Side-chain changes in a minibinder against orotate phosphoribosyltransferase

The binder covered a largely helical surface of bacterial orotate phosphoribosyltransferase, where exposed proline, valine, tyrosine and leucine side chains lay beside polar and charged ones. The second and third helices of the 63-residue binder, with the loop between them, made the contacts. All structures and binding outcomes described here came from computation, not from experiment.

Target sequence: MPRLAQNEDGEDKHPDKGRRKVHRQKPDKGLTPVGQYARNGLLSLLVEKSFMFSETPTFKLASGKMSSYYVNCKKTAYDAEGINLIGSVVFDAVKKYSPTAVGGLTLGADPIAIAVAGESFRRGSPIKAFVVRKVTKEHGTKSPVEGDVSAGDAVVILEDVITTGDSALTAIKSARDFGLKVLAVVALVDRQEGGRERLLAEVPAVEAIFTKDELLAHLRSQN

Starting binder sequence: SELEREAIEAGRRAARTGSEEDLKRFEDKIWELIEVIGSRGRLSARLNIILLDLYLRAKRARQ

Predicted structure:
């Protein structure tokens, strides 16, 4: 019975230092029925369009290492149906942090941030978008942060996929250098390769909508 | 499907009345959709847009 609201509280691991002041919802149990519907739709579409598994590690990662897992969220993010679901699901995940804006390192975060901004307007709770460019050696001292944000704004950093955490760390550093307060990192997929743990050392919260294991489990349930 | 139509109709009623009972019925229909799709079937972003709009309207009608 999927609507048992008494399901386990994902808050059980802390009250700890002030790094975890943000209220966290339990997985699957903190969502409205419509939110859960959208999350299930996004899961299915990510597995269909953006995820592959091979028992033989045949996929070459950016690091040069071979992996059994292929994750390319662009296949879903650049799909009209996919981007709509991403906006709905990620808006729900970031809203609890009350950010004034969301953004991250180009290019993975760009479509997600824009989708959230559009969704936020539809919801009556506007959230702005920004982008962090990779090129910081433009003429003069111009910040790589672009968008309608100002120093002191509280933001959530977005990622499509957390691997090592390097992209999000770059975005965090650039956002802080600009004067933004980074509340959390929210990603579509955590590959479960250590990046989440690295990011938790730098920000109060790190969330992923899905893990690699969830994607694999869904793929296998379709057979 | 029939279940999709039932969910939309329950949502329309909840949006009109704002009653706790109608919202509960709407939510129950959405949970039924989730269970059916969880066993097989493909989710529709179009349906998500419709259901979300009705859900927001139902919540506002309760205020």
């Amino acid at each position: 019975m999927p609507r048992l609201a008494q399901n386990e509280d994902g808050e059980d691991k802390h009250p700890d230092k002030g790094r975890r002041k943000v209220h966290r919802q339990k997985p699957d149990k903190g969502l409205t029925p419509v939110g859960q519907y959208a999350r299930n739709g996004l899961l299915s579409l990510l597995v269909e369009k953006s995820f592959m598994f091979s028992e033989t590690p045949t996929f070459k990662l950016a690091s040069g290492k071979m992996s059994s897992y292929y994750v390319n969220c662009k296949k879903t993010a650049y799909d009209a149906e996919g981007i709509n679901l991403i906006g709905s699901v990620v808006f729900d995940a970031v809203k609890k942090y009350s950010p004034t804006a969301v953004g991250g390192l180009t290019l993975g975060a760009d479509p997600i941030a824009i989708a959230v901004a559009g969704e936020s307007f539809r919801r009556g709770s506007p959230i702005k978008a920004f982008v962090v460019r990779k090129v910081t050696k433009e003429h003069g001292t111009k910040s790589p942060v672009e968008g309608d944000v100002s120093a002191g704004d509280a933001v959530v950093i977005l990622e499509d996929v957390i691997t090592t955490g390097d992209s999000a760390l770059t975005a965090i550093k650039s956002a802080r250098d600009f004067g933004l307060k980074v509340l959390a990192v929210v990603a579509l997929v955590d590959r479960q390769e250590g990046g989440r743990e690295r990011l938790l050392a730098e920000v109060p919260a790190v969330e992923a909508i899905f893990t690699k294991d969830e994607l694999l489990a869904h793929l296998r349930s379709q057979n | 499907s029939e279940l999709e139509r039932e969910a939309i109709e329950a949502g329309r009623r909840a949006a009109r009345t704002g009653s706790e009972e109608d919202l509960k019925r709407f939510e129950d229909k959405i949970w039924e959709l989730i269970e059916v799709i969880g066993s097989r079937g493909r989710l529709s972003a179009r349906l998500n847009i419709i259901l979300l709009d009705l859900y927001l309207r139902a919540k506002r009608a309760r205020q």

At the start, the binder's second helix rested on target P33, V34, Q36 and Y37. Its third helix shared part of that patch and extended to target E81, N84, L85 and R123. Each variant was made from the working design, the best binder up to that point, and compared with it.

The first variant changed A to H at position 45, at the start of the third helix, and was a poorer predicted binder. Alanine had touched target E81 and L85 and formed a backbone hydrogen bond to E81. Histidine reached target N84 but lost L85 and the bond, suggesting that its ring fitted awkwardly. Alanine stayed.

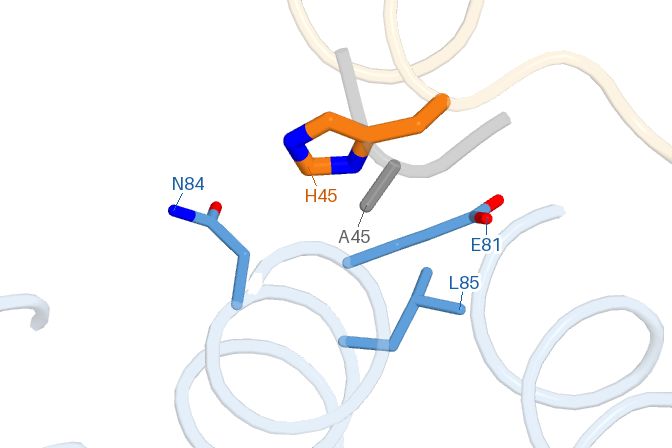
A to H at binder position 45 near target E81, N84 and L85, with the old side chain gray, the new one orange and target residues blue. Here and below, any dashes link polar atoms that lie close in one sampled model; the text goes by what most predictions agree on, which may be fewer bonds.

Changing N to H at position 48, in the third helix, gave a better predicted binder. Histidine kept asparagine's contacts with target Y37, A38 and L85 and added a hydrogen bond to target S88. A ring that can both pack and hydrogen-bond probably suited this mixed surface, even though binder A45 lost its bond to target E81. This became the working design.

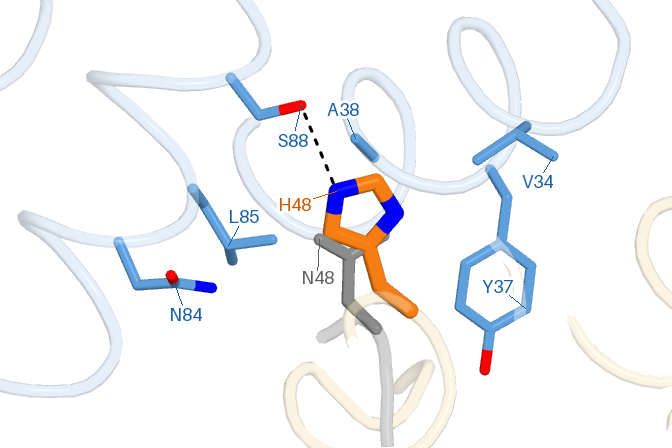
N to H at binder position 48, with target V34, Y37, A38, N84, L85 and S88.

With L to P at position 33, in the second helix, the variant was a poorer predicted binder. Leucine had lain against target Y37, which proline only grazed. Proline also lacks the backbone NH used in helical hydrogen bonding, so both packing and helix stability may have suffered. Leucine was retained.

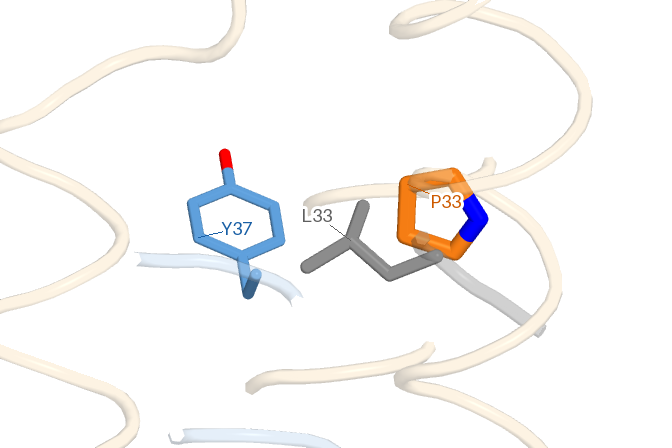
L to P at binder position 33, beside target Y37.

Two changes together, I to L at position 37 and I to Y at position 49, produced a better predicted binder. Position 37, in the second helix, had no lasting target contact with either residue. In the third helix, I49 had touched only target N84, whereas tyrosine also reached E119 and R122, hydrogen-bonding to E119 and the N84 backbone. The binder shifted, and its A45 regained the bond to target E81. Tyrosine's reach and hydroxyl offered a plausible explanation, but neither change was tested alone. Both entered the working design.

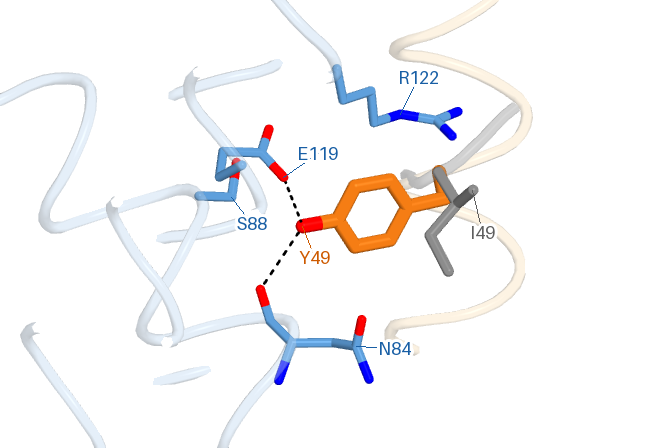
I to Y at binder position 49, with target N84, S88, E119 and R122.

A poorer predicted binder came from pairing E to D at position 32 with A to V at position 45. Position 32, in the second helix, made no consistent target contact before or after. Valine still touched target E81 and L85 but lacked alanine's backbone bond, and binder S44 and L47 lost contacts with target Y37 as the binder moved. Valine's branching may have crowded the site, though aspartate could also have weakened the helix. Neither change was kept.

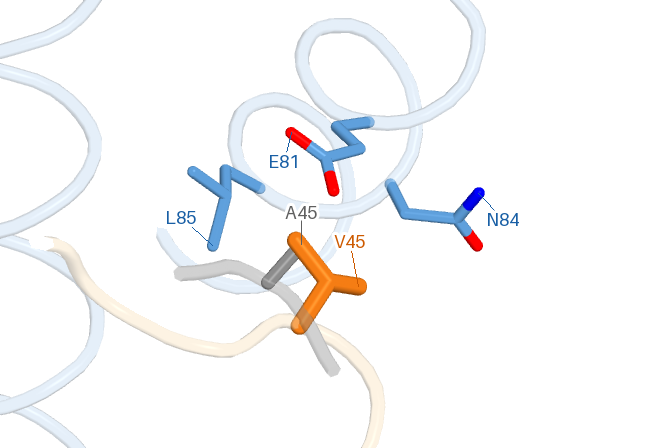
A to V at binder position 45, with target E81, N84 and L85.

The change of I to L at position 34, in the second helix, made a much poorer predicted binder and was dropped. Both residues contacted target Q36 and Y37. However, the binder repositioned, its A45 lost the bond to target E81, and its H48 lost packing against target V34 and S88. Side-chain shape apparently mattered here, since these two residues are otherwise so alike.

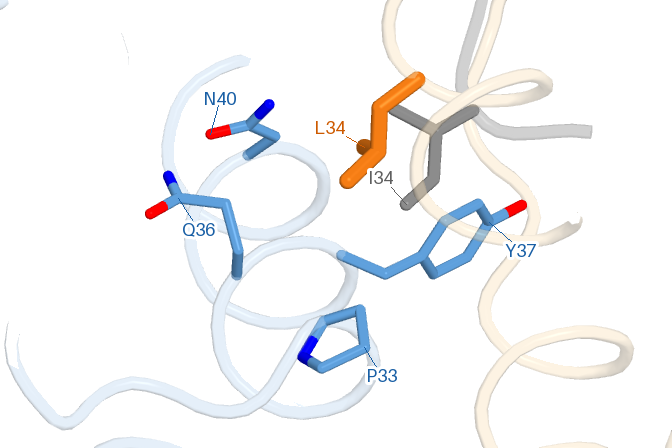
I to L at binder position 34, with target P33, Q36, Y37 and N40.

A to S at position 45 also yielded a much poorer predicted binder. Serine remained against target E81 and L85, but the backbone bond disappeared, as did packing of binder Y49 on target E119. Even an added hydroxyl seemed unwelcome, suggesting a close fit around alanine's methyl group. The working design kept alanine.

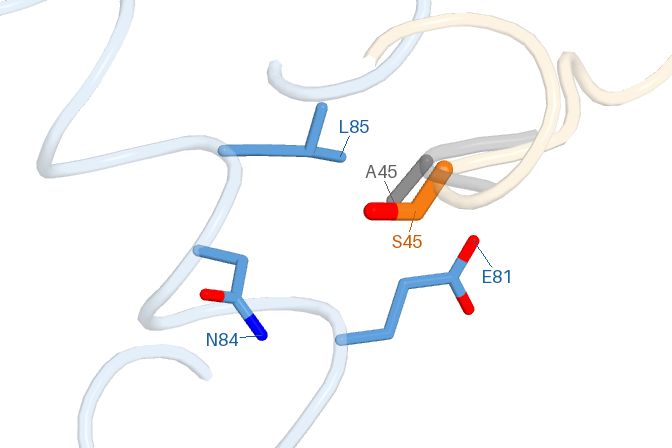
A to S at binder position 45, with target E81, N84 and L85.

The variant with I to F at position 30, in the second helix, was a far poorer predicted binder. Phenylalanine touched target P33 and V34, as isoleucine had, but the binder shifted and the backbone bonds from its S44 and A45 were lost. The larger ring may have levered these more distant residues out of place. It was not adopted.

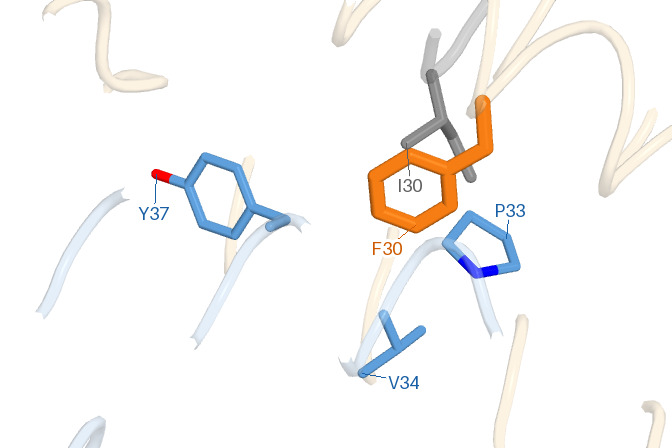
I to F at binder position 30, with target P33, V34 and Y37.

In the loop, G to L at position 41 resulted in a much poorer predicted binder. Glycine had no regular target partner, while leucine reached target Q222 in a shifted complex. Glycine permits backbone angles that leucine disfavors, so the new contact may have come at the expense of loop shape. Glycine remained.

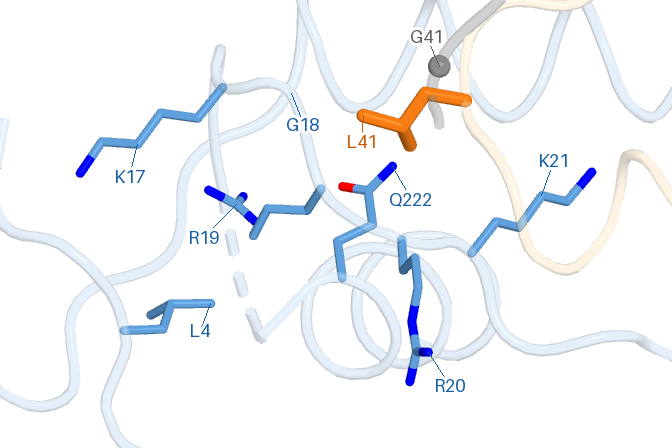
G to L at binder position 41, with target L4, K17, G18, R19, R20, K21 and Q222.

Another loop change, S to E at position 44, gave a far poorer predicted binder and was discarded. The backbone hydrogen bond to target Y37 survived, although the binder moved and its L51 left that tyrosine. These contacts did not readily explain so large a decline. Repulsion from nearby target E81 was one possibility, and losing a serine that could cap the third helix was another.

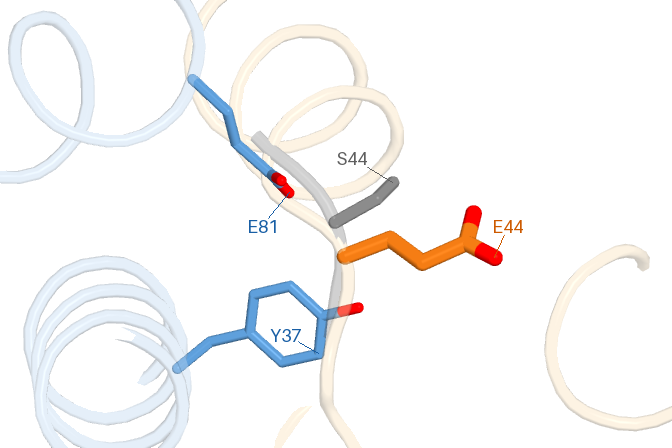
S to E at binder position 44, with target Y37 and E81.

When L to V at position 51 shortened a side chain in the third helix, the result was a much poorer predicted binder. Leucine had contacted target Y37, whereas valine touched target V34. The binder resettled, costing its H48 some packing and its Y49 the bond to the target N84 backbone. Valine's shorter, branched shape may have supported the helix less well, and leucine stayed.

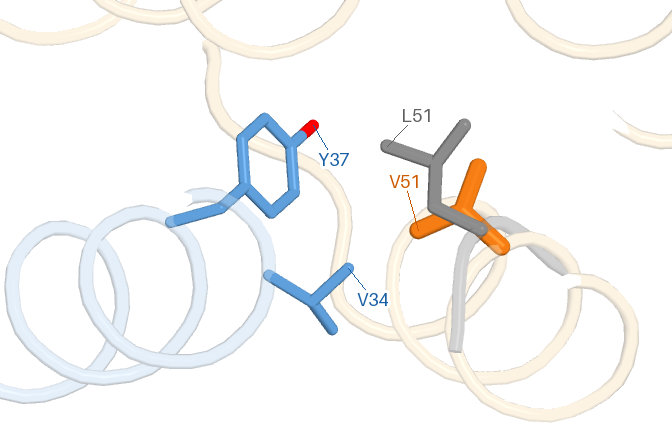
L to V at binder position 51, with target V34 and Y37.

A to H at position 45, now made alongside binder H48 and Y49, produced a much poorer predicted binder. Histidine touched only target E81, giving up L85 and the backbone bond. Binder H48 and Y49 also lost packing as the complex shifted, again suggesting too little room for a ring. The change was set aside.

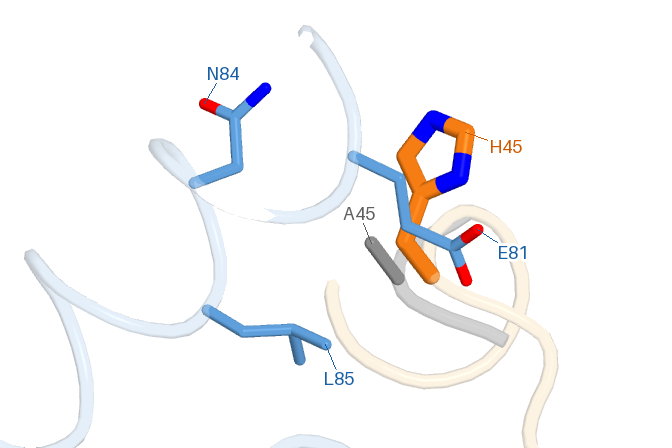
A to H at binder position 45, with target E81, N84 and L85.

Combining E to M at position 27 with L to D at position 37, both in the second helix, made a poorer predicted binder. Methionine touched target P33 just as glutamate had, and position 37 still had no stable target contact. The contacts gave little explanation, although aspartate is generally less favorable in helices than leucine. The two effects could not be separated, and neither change was carried forward.

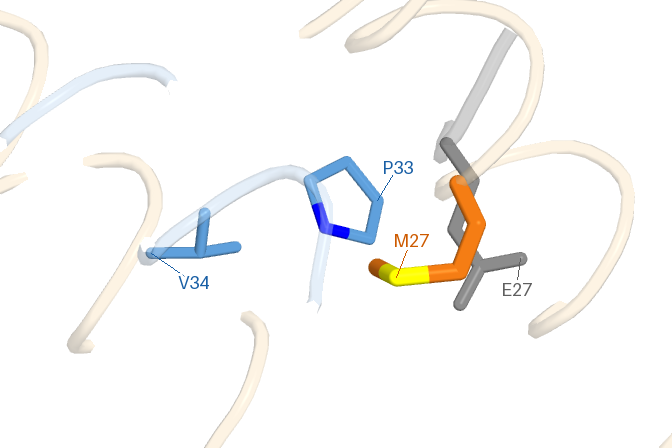
E to M at binder position 27, with target P33 and V34.

S to G at position 39, together with A to I at position 45, led to a far poorer predicted binder. In the loop, glycine formed a backbone bond to target H218, where serine had no persistent contact. Isoleucine added target N84 to alanine's packing partners but lost the bond to E81, and binder S44 lost its bond to target Y37 as the binder moved. Crowding at position 45 would fit the earlier variants, though added loop flexibility could have contributed. Both changes were dropped.

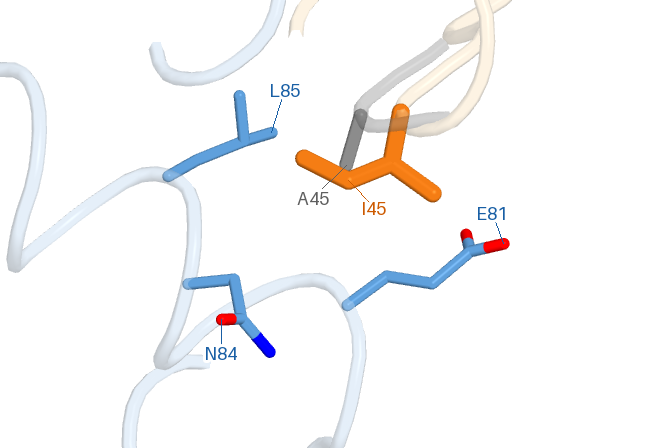
A to I at binder position 45, with target E81, N84 and L85.

With L to Y at position 43, in the loop, the variant was a much better predicted binder. Leucine had rested on target Y37 and N40. Tyrosine kept both, added target G41 and hydrogen-bonded to N40. As the binder shifted, its W31 reached target Q25 and T32, and its H48 bonded to the target V34 backbone. A flat ring with a polar tip probably suited the surface beside the target's glycine and asparagine. This became the working design.

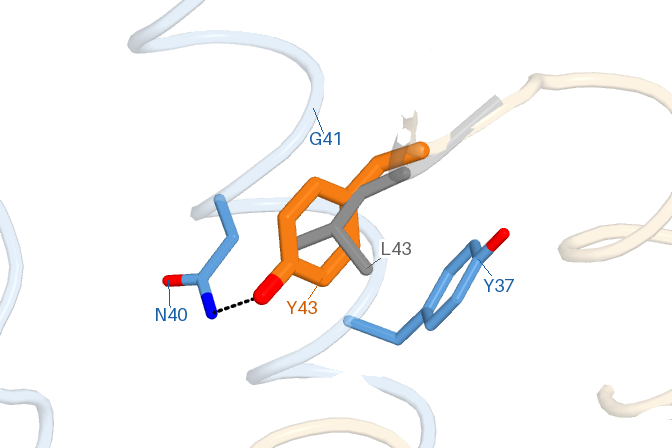
L to Y at binder position 43, with target Y37, N40 and G41.

A far poorer predicted binder followed from I to E at position 30 plus R to A at position 40. Glutamate still touched target P33 but placed a charge against that nonpolar ring. In the loop, alanine gave up arginine's hydrogen bond to the target Q222 backbone. The binder also moved, losing several second-helix contacts. Either change could have been responsible, and neither was retained.

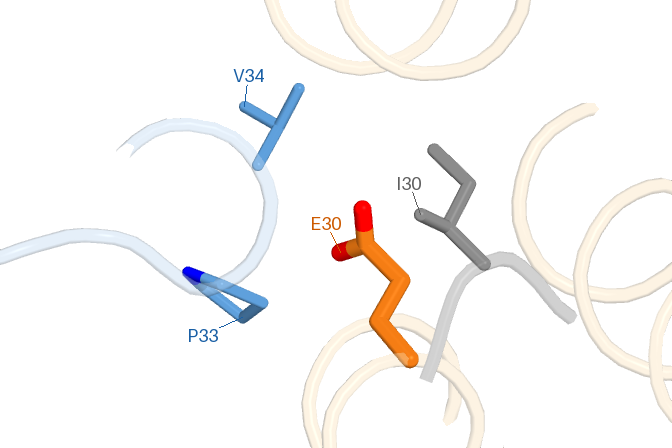
I to E at binder position 30, with target P33 and V34.

Changing Y to E at position 55, in the third helix, gave a poorer predicted binder. Glutamate kept tyrosine's contacts with target T32 and V34 and added a hydrogen bond to T32, but binder Y43 lost its bond to target N40. An aromatic ring was probably a better cover for the target's valine than a charged side chain. Tyrosine stayed.

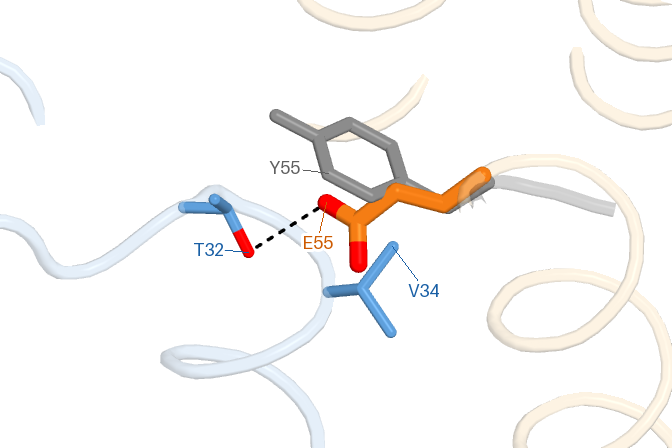
Y to E at binder position 55, with target T32 and V34.

The variant carrying Y to R at position 43 was a poorer predicted binder. Arginine still lay against target Y37, N40 and G41 but made no hydrogen bond to N40, and binder A45 and H48 lost their bonds to target E81 and V34. This suggested that reaching the same residues was not enough without tyrosine's rigid ring and hydroxyl. The working design was unchanged.

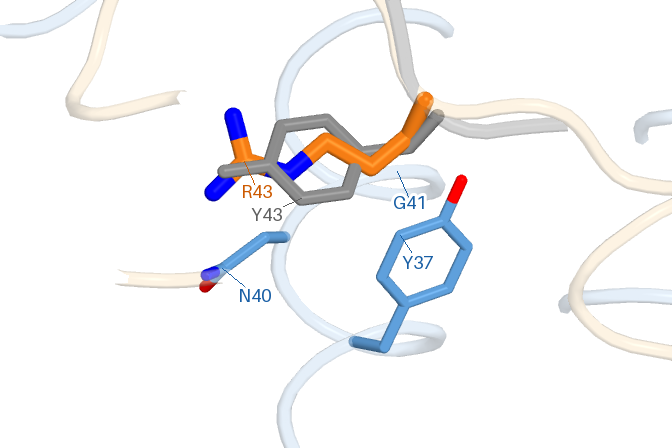
Y to R at binder position 43, with target Y37, N40 and G41.

The best design overall carried L to Y at position 43, N to H at position 48, and the paired I to L at position 37 and I to Y at position 49. It was a far better predicted binder than the starting design, with a confidently modelled interface.

Final binder sequence: SELEREAIEAGRRAARTGSEEDLKRFEDKIWELIEVLGSRGRYSARLHYILLDLYLRAKRARQ

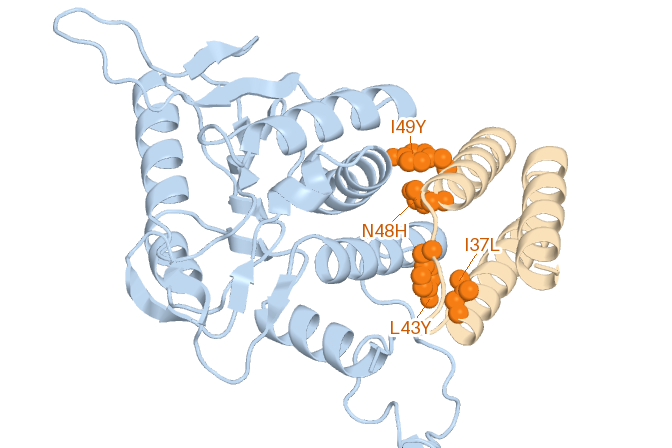
The whole final complex, with the target pale blue, the binder pale orange and side chains that differ from the start shown as orange spheres.

Against this target, the predictions favored a closely fitted nonpolar patch over target P33, V34 and Y37, supplied by binder I30, W31, L33, I34, L47, L52 and Y55, with leucine also preferred at position 51. Around it, they favored rings that could both pack and hydrogen-bond: binder Y43 at target N40, binder H48 at target S88 and V34, and binder Y49 at target N84, E119 and R122, though Y49 arrived only as part of a pair. They also favored keeping the binder's loop residues G41 and S44, and a small alanine at position 45 against target E81 and L85. The changes to avoid were anything larger at position 45, proline at 33, altered hydrophobic shapes at 30, 34 and 51, and charged replacements at 43, 44 and 55.